# Sequence Changes in a Nanobody Interface with Competence Protein ComEA

The target was competence protein ComEA from an Oceanospirillaceae bacterium, possibly a single domain of it.

Target sequence: MKFIPFISALCLSLMLSWSPLSFGAGESINLNTANAQEIAEALSGVGPVKALAIIALRDELGGFTDINQLLKVKGIGVSTIQRIGEQIVLE

Starting nanobody sequence: QVQLQESGGGLVQAGGSLRLSCAASGSISSNNGMGWYRQAPGKQREFVAISYKGYTMYAGSVKGRFTISRDNAKNTVYLQMNSLEPEDTAVYYCNVYDRGVEYWGQGTQVTVSA

Predicted starting complex, target first:
């Protein structure tokens, strides 16, 4: 059946976007446990100061429950959340 | 606008210490980030240290040797650099982050001789 190989190839191509060779690819990051260095290294467009701002906001809130809480950080907008959101876990 | 005045650079022998200062003046909010980057000849500017709301972060290459501190009343950030090595030779730039805008100093030269 020719149909099944194409579906498998599509699934594999999505998995390949998670390869360690891709920029921003890799394991998900838990914003409730990660340190600032891990955040700055993992999240594209989040440098040292924004990583510290995320940590400061996390402590103020007592943990994140909703990814949209990141909008409180200056310089993090909807486009940033759309770009990085698939990497983020809130445990 | 924010103006930055760096000081404290110079020539020092390996193993020595220097203390950099950067005073921010102008219209600056109470919730600002202050830090240091450096650029060696022929290299890209690299992160050194930053302080924001009492939180700090250091580059791995300087952790344990450099200490960032600040005097919020004077809007001044300091970098205490101990155990200096020739590879620490660079122009050191003050960086201030306020209300989503980054400001940069003109840089101060640090030269560490063997």
């Amino acid at each position: 059946m020719k149909f099944i190989p194409f579906i498998s190839a599509l699934c594999l191509s999505l998995m390949l976007s998670w390869s360690p060779l891709s920029f921003g690819a890799g394991e998900s990051i838990n914003l409730n446990t990660a340190n600032a260095q891990e955040i700055a290294e993992a999240l594209s467009g989040v440098g040292p100061v924004k990583a510290l701002a995320i940590i400061a906001l996390r402590d103020e809130l007592g943990g994140f429950t909703d990814i949209n809480q990141l909008l409180k950080v200056k310089g993090i907008g909807v486009s940033t959340i759309q770009r990085i959101g698939e990497q983020i876990v809130l445990e | 606008q924010v103006q930055l005045q760096e000081s404290g650079g110079g020539l020092v022998q390996a193993g020595g210490s220097l203390r950099l200062s950067c005073a921010a003046s102008g219209s600056i909010s109470s919730n600002n980030g202050m830090g240091w980057y450096r650029q060696a000849p022929g290299k890209q500017r690299e992160f050194v240290a930053i302080s924001y709301k009492g939180y700090t972060m250091y580059a791995g290459s300087v952790k344990g040797r450099f200490t960032i501190s600040r005097d919020n009343a004077k809007n001044t950030v300091y970098l205490q650099m101990n155990s200096l090595e020739p590879e620490d030779t660079a122009v050191y730039y003050c960086n201030v982050y306020d209300r989503g805008v980054e400001y940069w100093g003109q840089g101060t030269q640090v030269t560490v001789s063997a």

Residues are numbered sequentially along each chain shown, not by an antibody scheme. Structures and binding effects alike were computed, not measured: each effect is a judgement drawn from how a structure prediction model rated the interface.

## 1. Tyr52Phe + Gly100Asn

The first candidate carried Tyr52Phe in CDR2 and Gly100Asn in CDR3. Together these were predicted to destabilize the complex, so the parent sequence stayed as it was. Tyr52 lay against Leu52 and Ala53 on the target's helical surface, and Phe52 kept both contacts. Gly100 had only a marginal contact with target Lys74, which Asn100 lost. The contacts account for little of this result, and the two mutations cannot be separated.

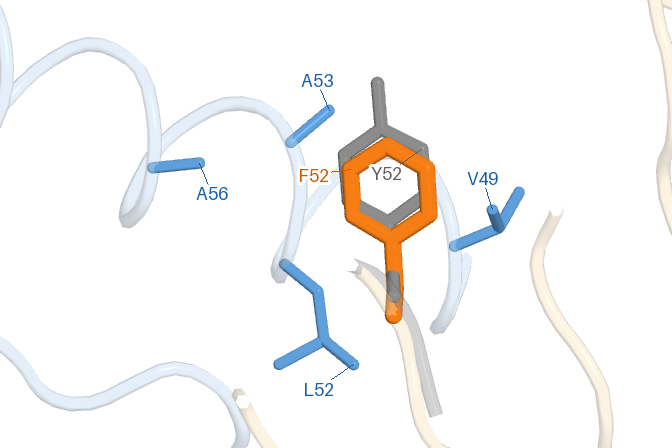
Tyr52Phe, with the old side chain in gray, the new one in orange and target residues Val49, Leu52, Ala53 and Ala56 in blue. Each close-up shows one of several predicted models, with close polar atoms joined by dashes; the text goes by what most predictions agree on, which may be fewer bonds.

## 2. Ile50Phe + Lys53Trp

This candidate joined two CDR2 mutations, Ile50Phe and Lys53Trp. The pair was predicted to destabilize the complex strongly and was not kept. In the parent sequence, Ile50 sat against Val49 and Leu52 of the target, while Lys53 just reached Ala56. The model found no reliable placement for the variant, so its new contacts cannot be read. Phenylalanine is larger than isoleucine and may have been too big for position 50, although Lys53Trp could equally have contributed.

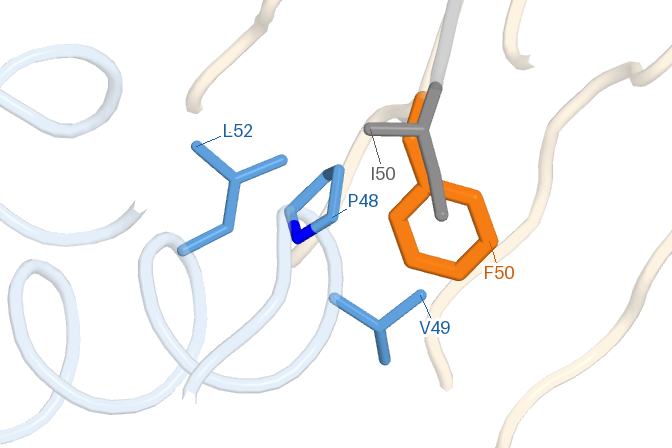
Ile50Phe beside target residues Pro48, Val49 and Leu52.

## 3. Tyr52Arg + Thr56Val

Here Tyr52Arg was combined with Thr56Val, again within CDR2. The complex was predicted to be strongly destabilized, and the parent sequence was retained. Tyr52 packed against target Leu52 and Ala53; Thr56 made only slight contact with Leu52. No dependable pose emerged for the variant. A plausible reason is that arginine brought a positive charge to a nonpolar patch, but the pair does not show which mutation mattered more.

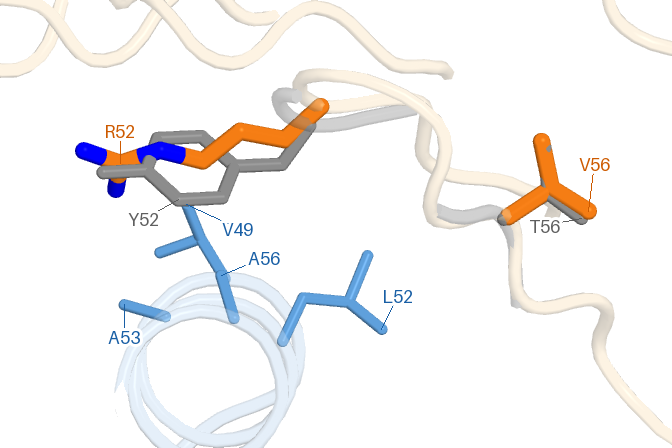
Tyr52Arg and Thr56Val, with the variant laid onto the earlier design's pose, near target residues Val49, Leu52, Ala53 and Ala56.

## 4. Ile50Glu + Tyr55Gly

The next candidate changed two CDR2 contact residues, through Ile50Glu and Tyr55Gly. A strongly destabilized complex was predicted, and neither mutation was carried forward. Ile50 had covered target Val49 and Leu52. Tyr55 had a broader footprint across Leu52, Ile55, Ala56 and Asp59, with a hydrogen bond to Asp59. The variant's pose was too uncertain to interpret. Glutamate puts charge where a nonpolar side chain had been, and glycine has no side chain to replace tyrosine's contacts; either loss could have been enough.

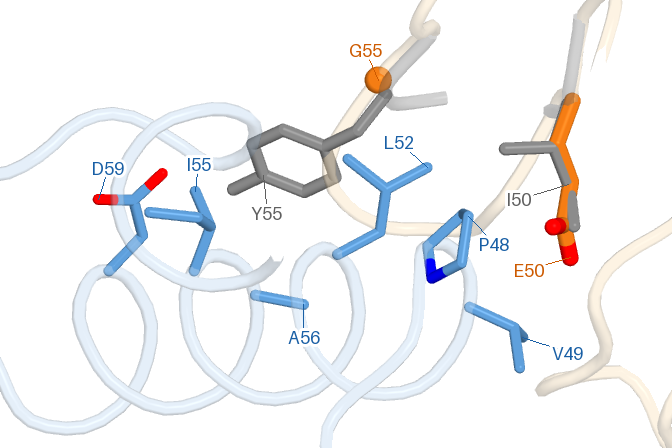
Ile50Glu and Tyr55Gly, with the variant laid onto the earlier design's pose, near target residues Pro48, Val49, Leu52, Ile55, Ala56 and Asp59.

## 5. Tyr52Leu + Met57His

Tyr52Leu and Met57His, both in CDR2, were tested together. They were predicted to destabilize the complex by a large margin, so the parent sequence was unchanged. Tyr52 had rested on target Leu52 and Ala53, and Met57 on Ala36, Gln37, Pro48 and Leu52. The model gave no trustworthy arrangement for the replacements. Histidine is more polar than methionine and probably suits this mostly nonpolar surface less well, but the loss of the tyrosine ring at position 52 may also have counted.

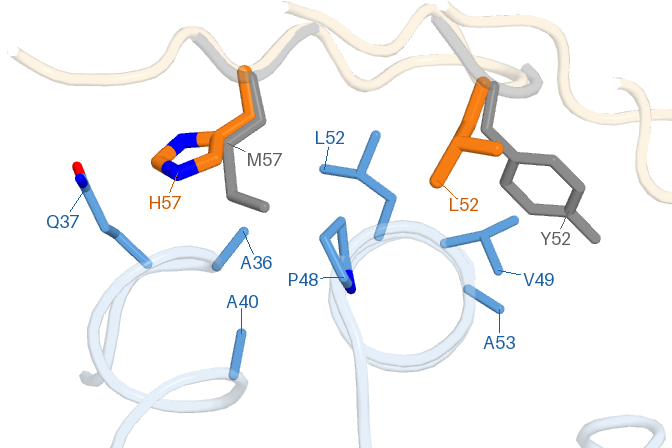
Tyr52Leu and Met57His, with the variant laid onto the earlier design's pose, near target residues Ala36, Gln37, Ala40, Pro48, Val49, Leu52 and Ala53.

## 6. Tyr97Ser

A single CDR3 mutation, Tyr97Ser, made up this candidate. It was predicted to destabilize the complex, and Tyr97 was kept. Tyr97 had packed against target Val49 and formed a side-chain hydrogen bond to the backbone of Lys74, in a target loop. Ser97 still touched Val49 but no longer made that bond. The missing bond and the loss of the aromatic ring together offer a likely explanation.

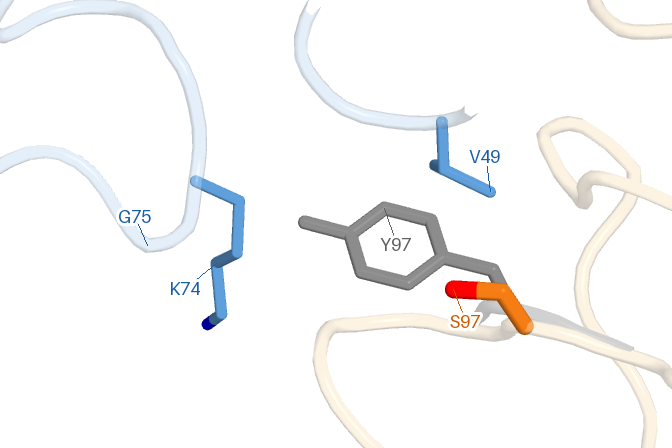
Tyr97Ser beside target residues Val49, Lys74 and Gly75.

## 7. Arg99Glu + Gly100Asn

Two adjacent CDR3 residues were changed, by Arg99Glu and Gly100Asn. The pair was predicted to stabilize the complex, and both mutations entered the parent sequence. Arg99 had made no lasting contact with the target, whereas Glu99 formed a salt bridge with Lys74. Asn100 made marginal contacts with target Lys50, Lys74 and Gly75, where Gly100 had only brushed Lys74. The likeliest gain is the pairing of a negative side chain with a positive one, although the share due to Asn100 is unknown.

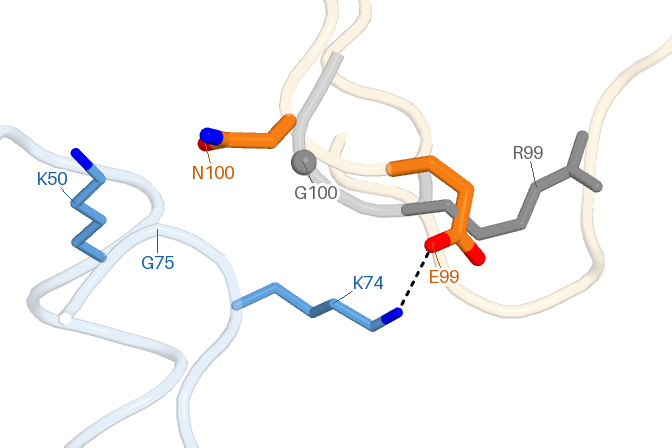
Arg99Glu and Gly100Asn beside target residues Lys50, Lys74 and Gly75.

## 8. Tyr58Phe + Tyr97His

This candidate added Tyr58Phe, in CDR2, and Tyr97His, in CDR3. It was predicted to stabilize the complex further, and both mutations were carried forward. Residue 58 met target Gln37 only marginally before and after. In this parent sequence Tyr97 packed on Val49 but no longer showed its hydrogen bond to Lys74, and His97 preserved the Val49 contact. Histidine is smaller yet still aromatic, which may explain why it was tolerated. The contacts do not reveal the source of the improvement.

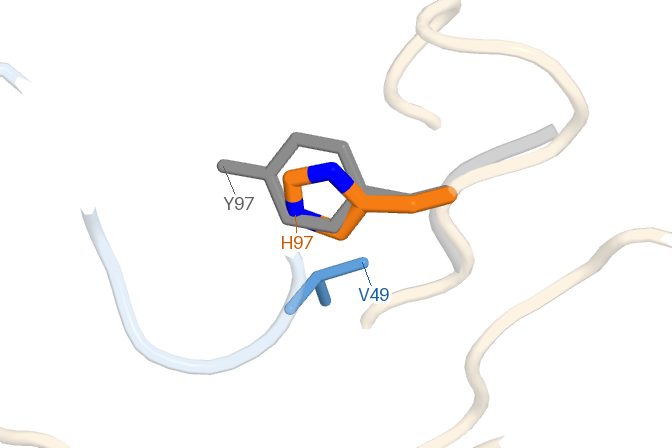
Tyr97His beside target residue Val49.

## 9. Tyr52Trp + Glu99Asp

Tyr52Trp in CDR2 was paired with Glu99Asp in CDR3. The combination was predicted to destabilize the complex, leaving the parent sequence in place. Trp52 kept the contacts with target Leu52 and Ala53 and added Val49 and Ala56, and Asp99 maintained the salt bridge with Lys74. Ile50, however, lost its contact with Val49. The bulk of tryptophan may have disturbed its neighbor, but the effect of the shorter acid was not isolated.

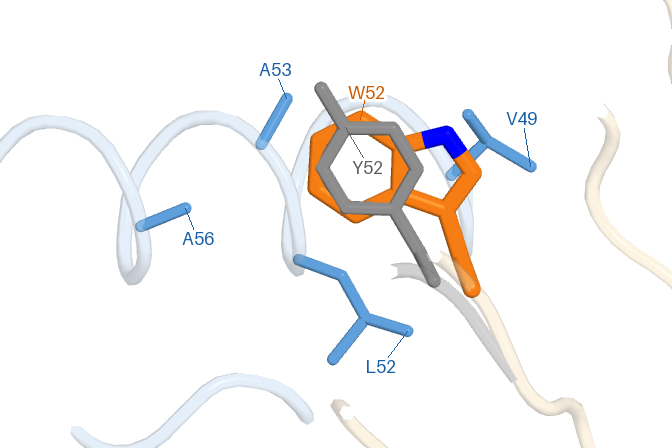
Tyr52Trp beside target residues Val49, Leu52, Ala53 and Ala56.

## 10. Tyr55Ser + Asn100Gly

The candidate combined Tyr55Ser in CDR2 with Asn100Gly, which restored the starting residue in CDR3. The prediction was strong destabilization, and neither change was accepted. Tyr55 had spanned target Leu52, Ile55, Ala56 and Asp59 and held its hydrogen bond to Asp59; Asn100 had packed against Lys74. The interface could not be modelled with confidence after the changes. Serine is probably too small to replace tyrosine's broad contact, though the loss of Asn100 may have added to the damage.

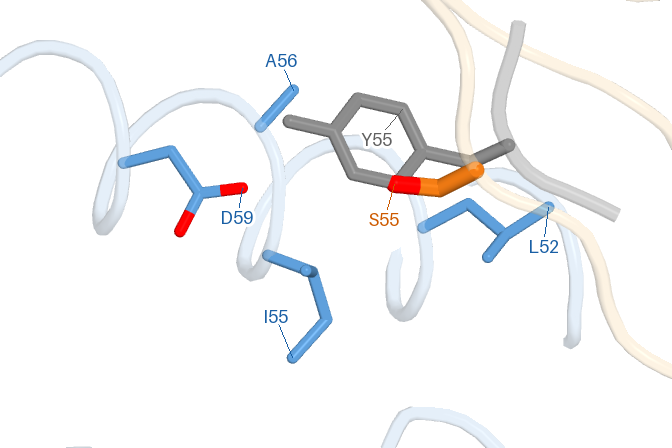
Tyr55Ser beside target residues Leu52, Ile55, Ala56 and Asp59.

## 11. Tyr52Trp

Tyr52Trp was now tested alone. It was predicted to destabilize the complex, so Tyr52 remained. Trp52 again reached target Val49, Leu52, Ala53 and Ala56, two more residues than Tyr52, but Met57 lost its contact with Leu52. The larger ring system probably gained its own contacts at a neighbor's expense. This candidate also showed that tryptophan at position 52 was unfavorable without any change at position 99.

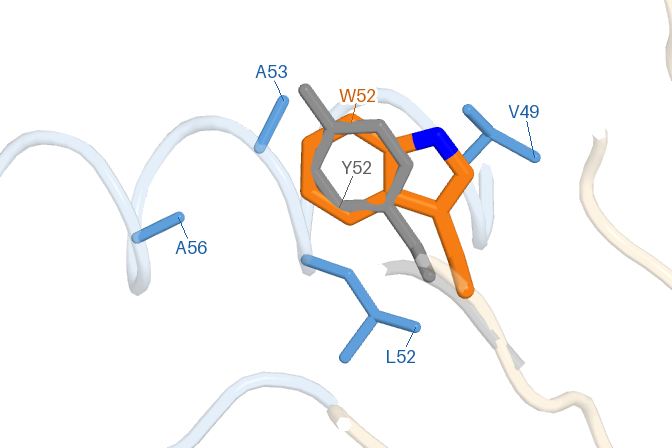
Tyr52Trp, tested alone, beside target residues Val49, Leu52, Ala53 and Ala56.

## 12. Glu99Trp

In CDR3, Glu99Trp was the only mutation. It was predicted to destabilize the complex, and Glu99 was retained. Glu99 had formed a salt bridge with target Lys74; Trp99 still packed against that lysine but carried no charge to pair with it. The result suggests that contact alone was a poor substitute for opposite charge here.

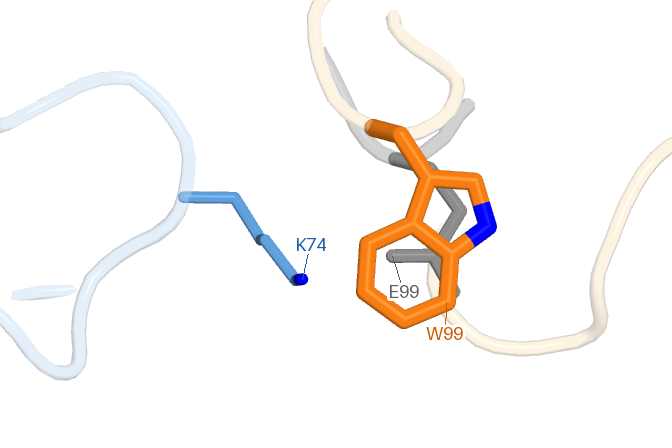
Glu99Trp beside target residue Lys74.

## 13. Tyr55Asn

Tyr55Asn was examined on its own in CDR2. The complex was predicted to be strongly destabilized, and the parent sequence kept its tyrosine. Tyr55 had combined packing on target Leu52, Ile55 and Ala56 with packing on, and a hydrogen bond to, Asp59. With Asn55 the model could not settle on a credible pose. Asparagine is polar but much smaller and has no ring, so it likely could not cover the same nonpolar area.

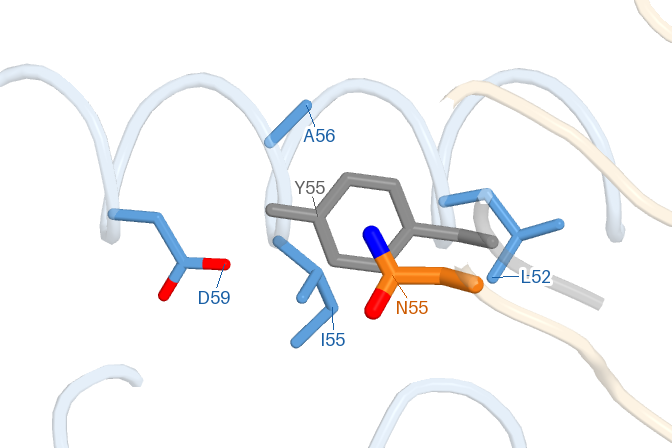
Tyr55Asn beside target residues Leu52, Ile55, Ala56 and Asp59.

## 14. Ile50Arg + His97Leu

Ile50Arg in CDR2 accompanied His97Leu in CDR3. Together they were predicted to destabilize the complex strongly, and both were set aside. Arg50 packed on target Val49 and also Leu52, but Leu97 kept only a trace of His97's contact with Val49. The whole binding pose shifted, and Tyr55 lost its contact with Leu52. Placing a charged side chain on a nonpolar patch may have favored the shift, but His97Leu could also have caused it.

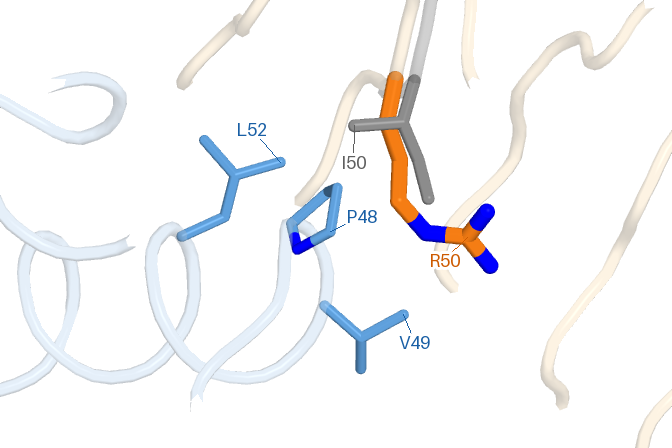
Ile50Arg beside target residues Pro48, Val49 and Leu52.

## 15. Met57Asp + Asn100Gly

This candidate carried Met57Asp in CDR2 and Asn100Gly in CDR3. It was predicted to be strongly destabilizing, and the parent sequence stood. Met57 had packed on target Ala36, Gln37, Pro48 and Leu52, and Asn100 on Lys74. No pose was predicted with confidence for the variant. A charged aspartate is a poor match for the mainly nonpolar surroundings of Met57, which may explain much of the loss, but Asn100Gly was not tested separately.

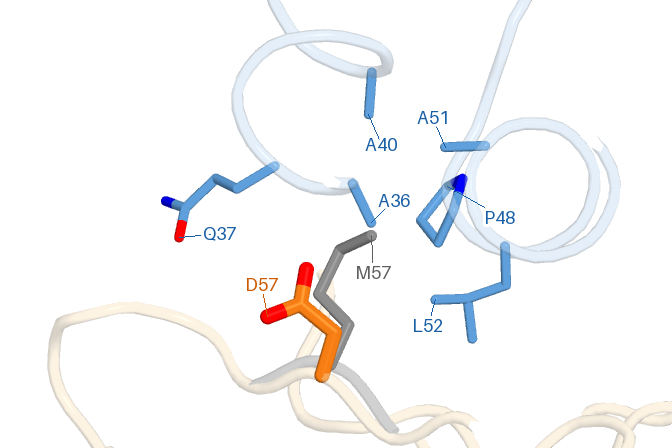
Met57Asp, with the variant laid onto the earlier design's pose, near target residues Ala36, Gln37, Ala40, Pro48, Ala51 and Leu52.

## 16. Asn31Ile + Asn100Asp

Asn31Ile, in CDR1, was joined by Asn100Asp, in CDR3. The pair was predicted to destabilize the complex and was not retained. Asn31's marginal contact with target Lys74 disappeared, while Asp100 still packed on that lysine. Tyr52 gained Val49, but Ile50 lost Val49, Tyr55 lost Leu52 and the salt bridge from Glu99 to Lys74 was broken. A second acid beside Glu99 may have competed for the same lysine, though the part played by Asn31Ile is unresolved.

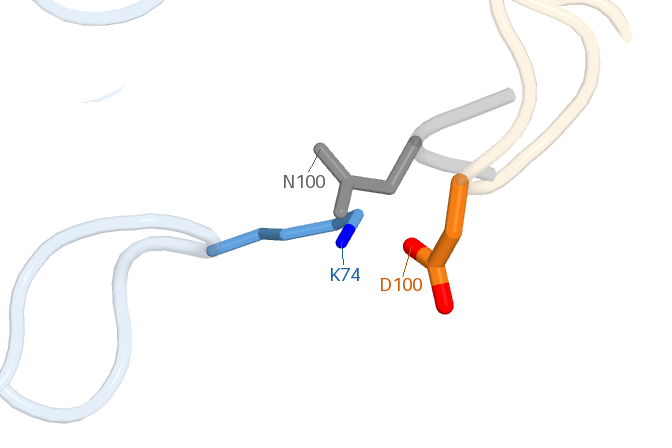
Asn100Asp beside target residue Lys74, with the old binder laid onto the new pose.

## 17. Ile50Val

Ile50Val was a single, conservative mutation in CDR2. It was predicted to stabilize the complex and became part of the parent sequence. Val50 packed on target Pro48 and Leu52, where Ile50 had met Val49. Tyr52 took up a contact with Val49, while Met57 gave up Leu52. Valine is nonpolar like isoleucine but slightly smaller, and this may have let the neighboring side chains share the surface more favorably.

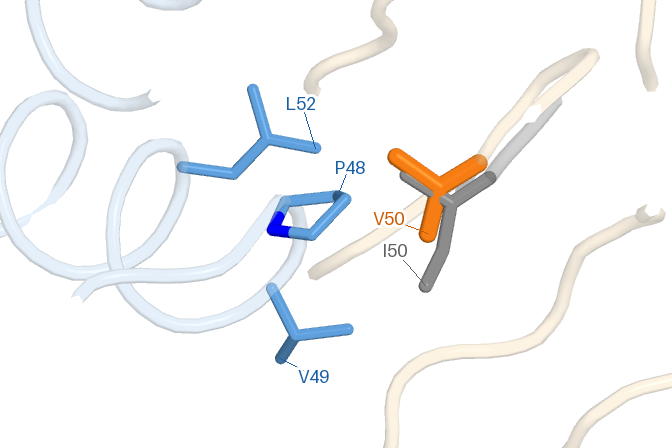
Ile50Val beside target residues Pro48, Val49 and Leu52.

## 18. Tyr55Phe

The last candidate replaced Tyr55 with phenylalanine, removing only the hydroxyl group from this CDR2 side chain. It was predicted to destabilize the complex strongly, so Tyr55 was kept. Phe55 still packed on target Leu52, Ile55 and Ala56, but lost both the contact and the hydrogen bond with Asp59. With the ring preserved, the loss most likely reflects the missing polar interaction.

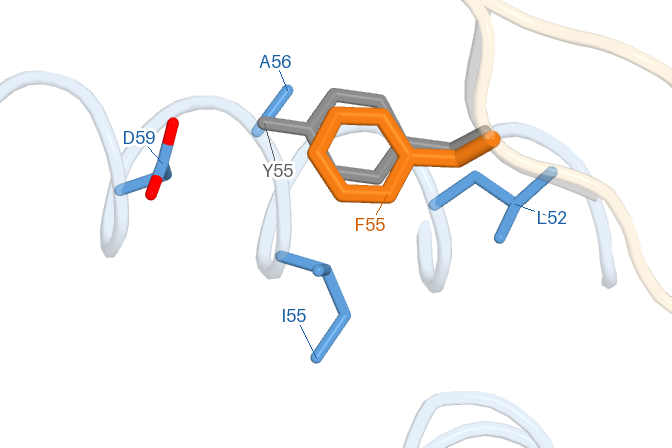
Tyr55Phe beside target residues Leu52, Ile55, Ala56 and Asp59.

## The final sequence and what the target favors

The best candidate was the parent sequence after Ile50Val, which carried Ile50Val, Tyr58Phe, Tyr97His, Arg99Glu and Gly100Asn relative to the start. It was predicted to form a far more stable complex than the starting nanobody, with a confidently modelled interface. Whether it binds in reality is unknown.

Final nanobody sequence: QVQLQESGGGLVQAGGSLRLSCAASGSISSNNGMGWYRQAPGKQREFVAVSYKGYTMFAGSVKGRFTISRDNAKNTVYLQMNSLEPEDTAVYYCNVHDENVEYWGQGTQVTVSA

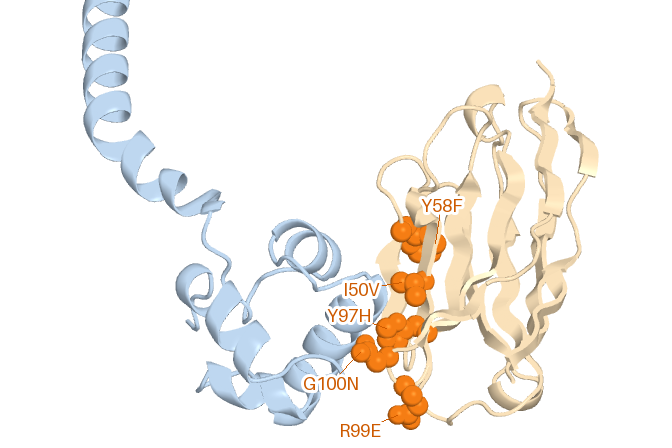
The whole final complex, with the target in pale blue, the binder in pale orange and the side chains that differ from the start as orange spheres.

The predictions favor a binder that covers the target's nonpolar helical surface with CDR2 and meets Lys74, in a nearby loop, with a negative charge from CDR3. Tyr55 had the clearest requirement: it needs both an aromatic ring and a hydroxyl group, since phenylalanine and asparagine were each strongly unfavorable alone. Serine and glycine fared as badly, though only alongside other mutations.

Position 50 favors a compact nonpolar side chain, with valine preferred to isoleucine. Phenylalanine, glutamate and arginine all accompanied large predicted losses, but never as single mutations. Tyrosine remained the best residue at position 52. Tryptophan was unfavorable alone despite making more contacts, while the evidence against phenylalanine, leucine and arginine came from pairs. Met57 appears to suit its mostly nonpolar surroundings, and the polar or charged replacements histidine and aspartate are best avoided, with the same caution about paired mutations. Framework residue Phe47 packed on target Pro48 and was never varied.

In CDR3, position 97 favors an aromatic side chain against Val49. Histidine was accepted together with Tyr58Phe, whereas serine was unfavorable alone in the starting sequence. Position 99 favors an acid facing Lys74: glutamate was the best residue found, and tryptophan lost the charge pairing. Aspartate kept the salt bridge but was tested only beside an unfavorable tryptophan. Asn100 is a reasonable companion to Glu99, although its own contribution was never isolated, and a further acid there is not supported. Overall, the predictions advise against placing charge on the nonpolar helical patch, and against judging a mutation by its number of contacts alone.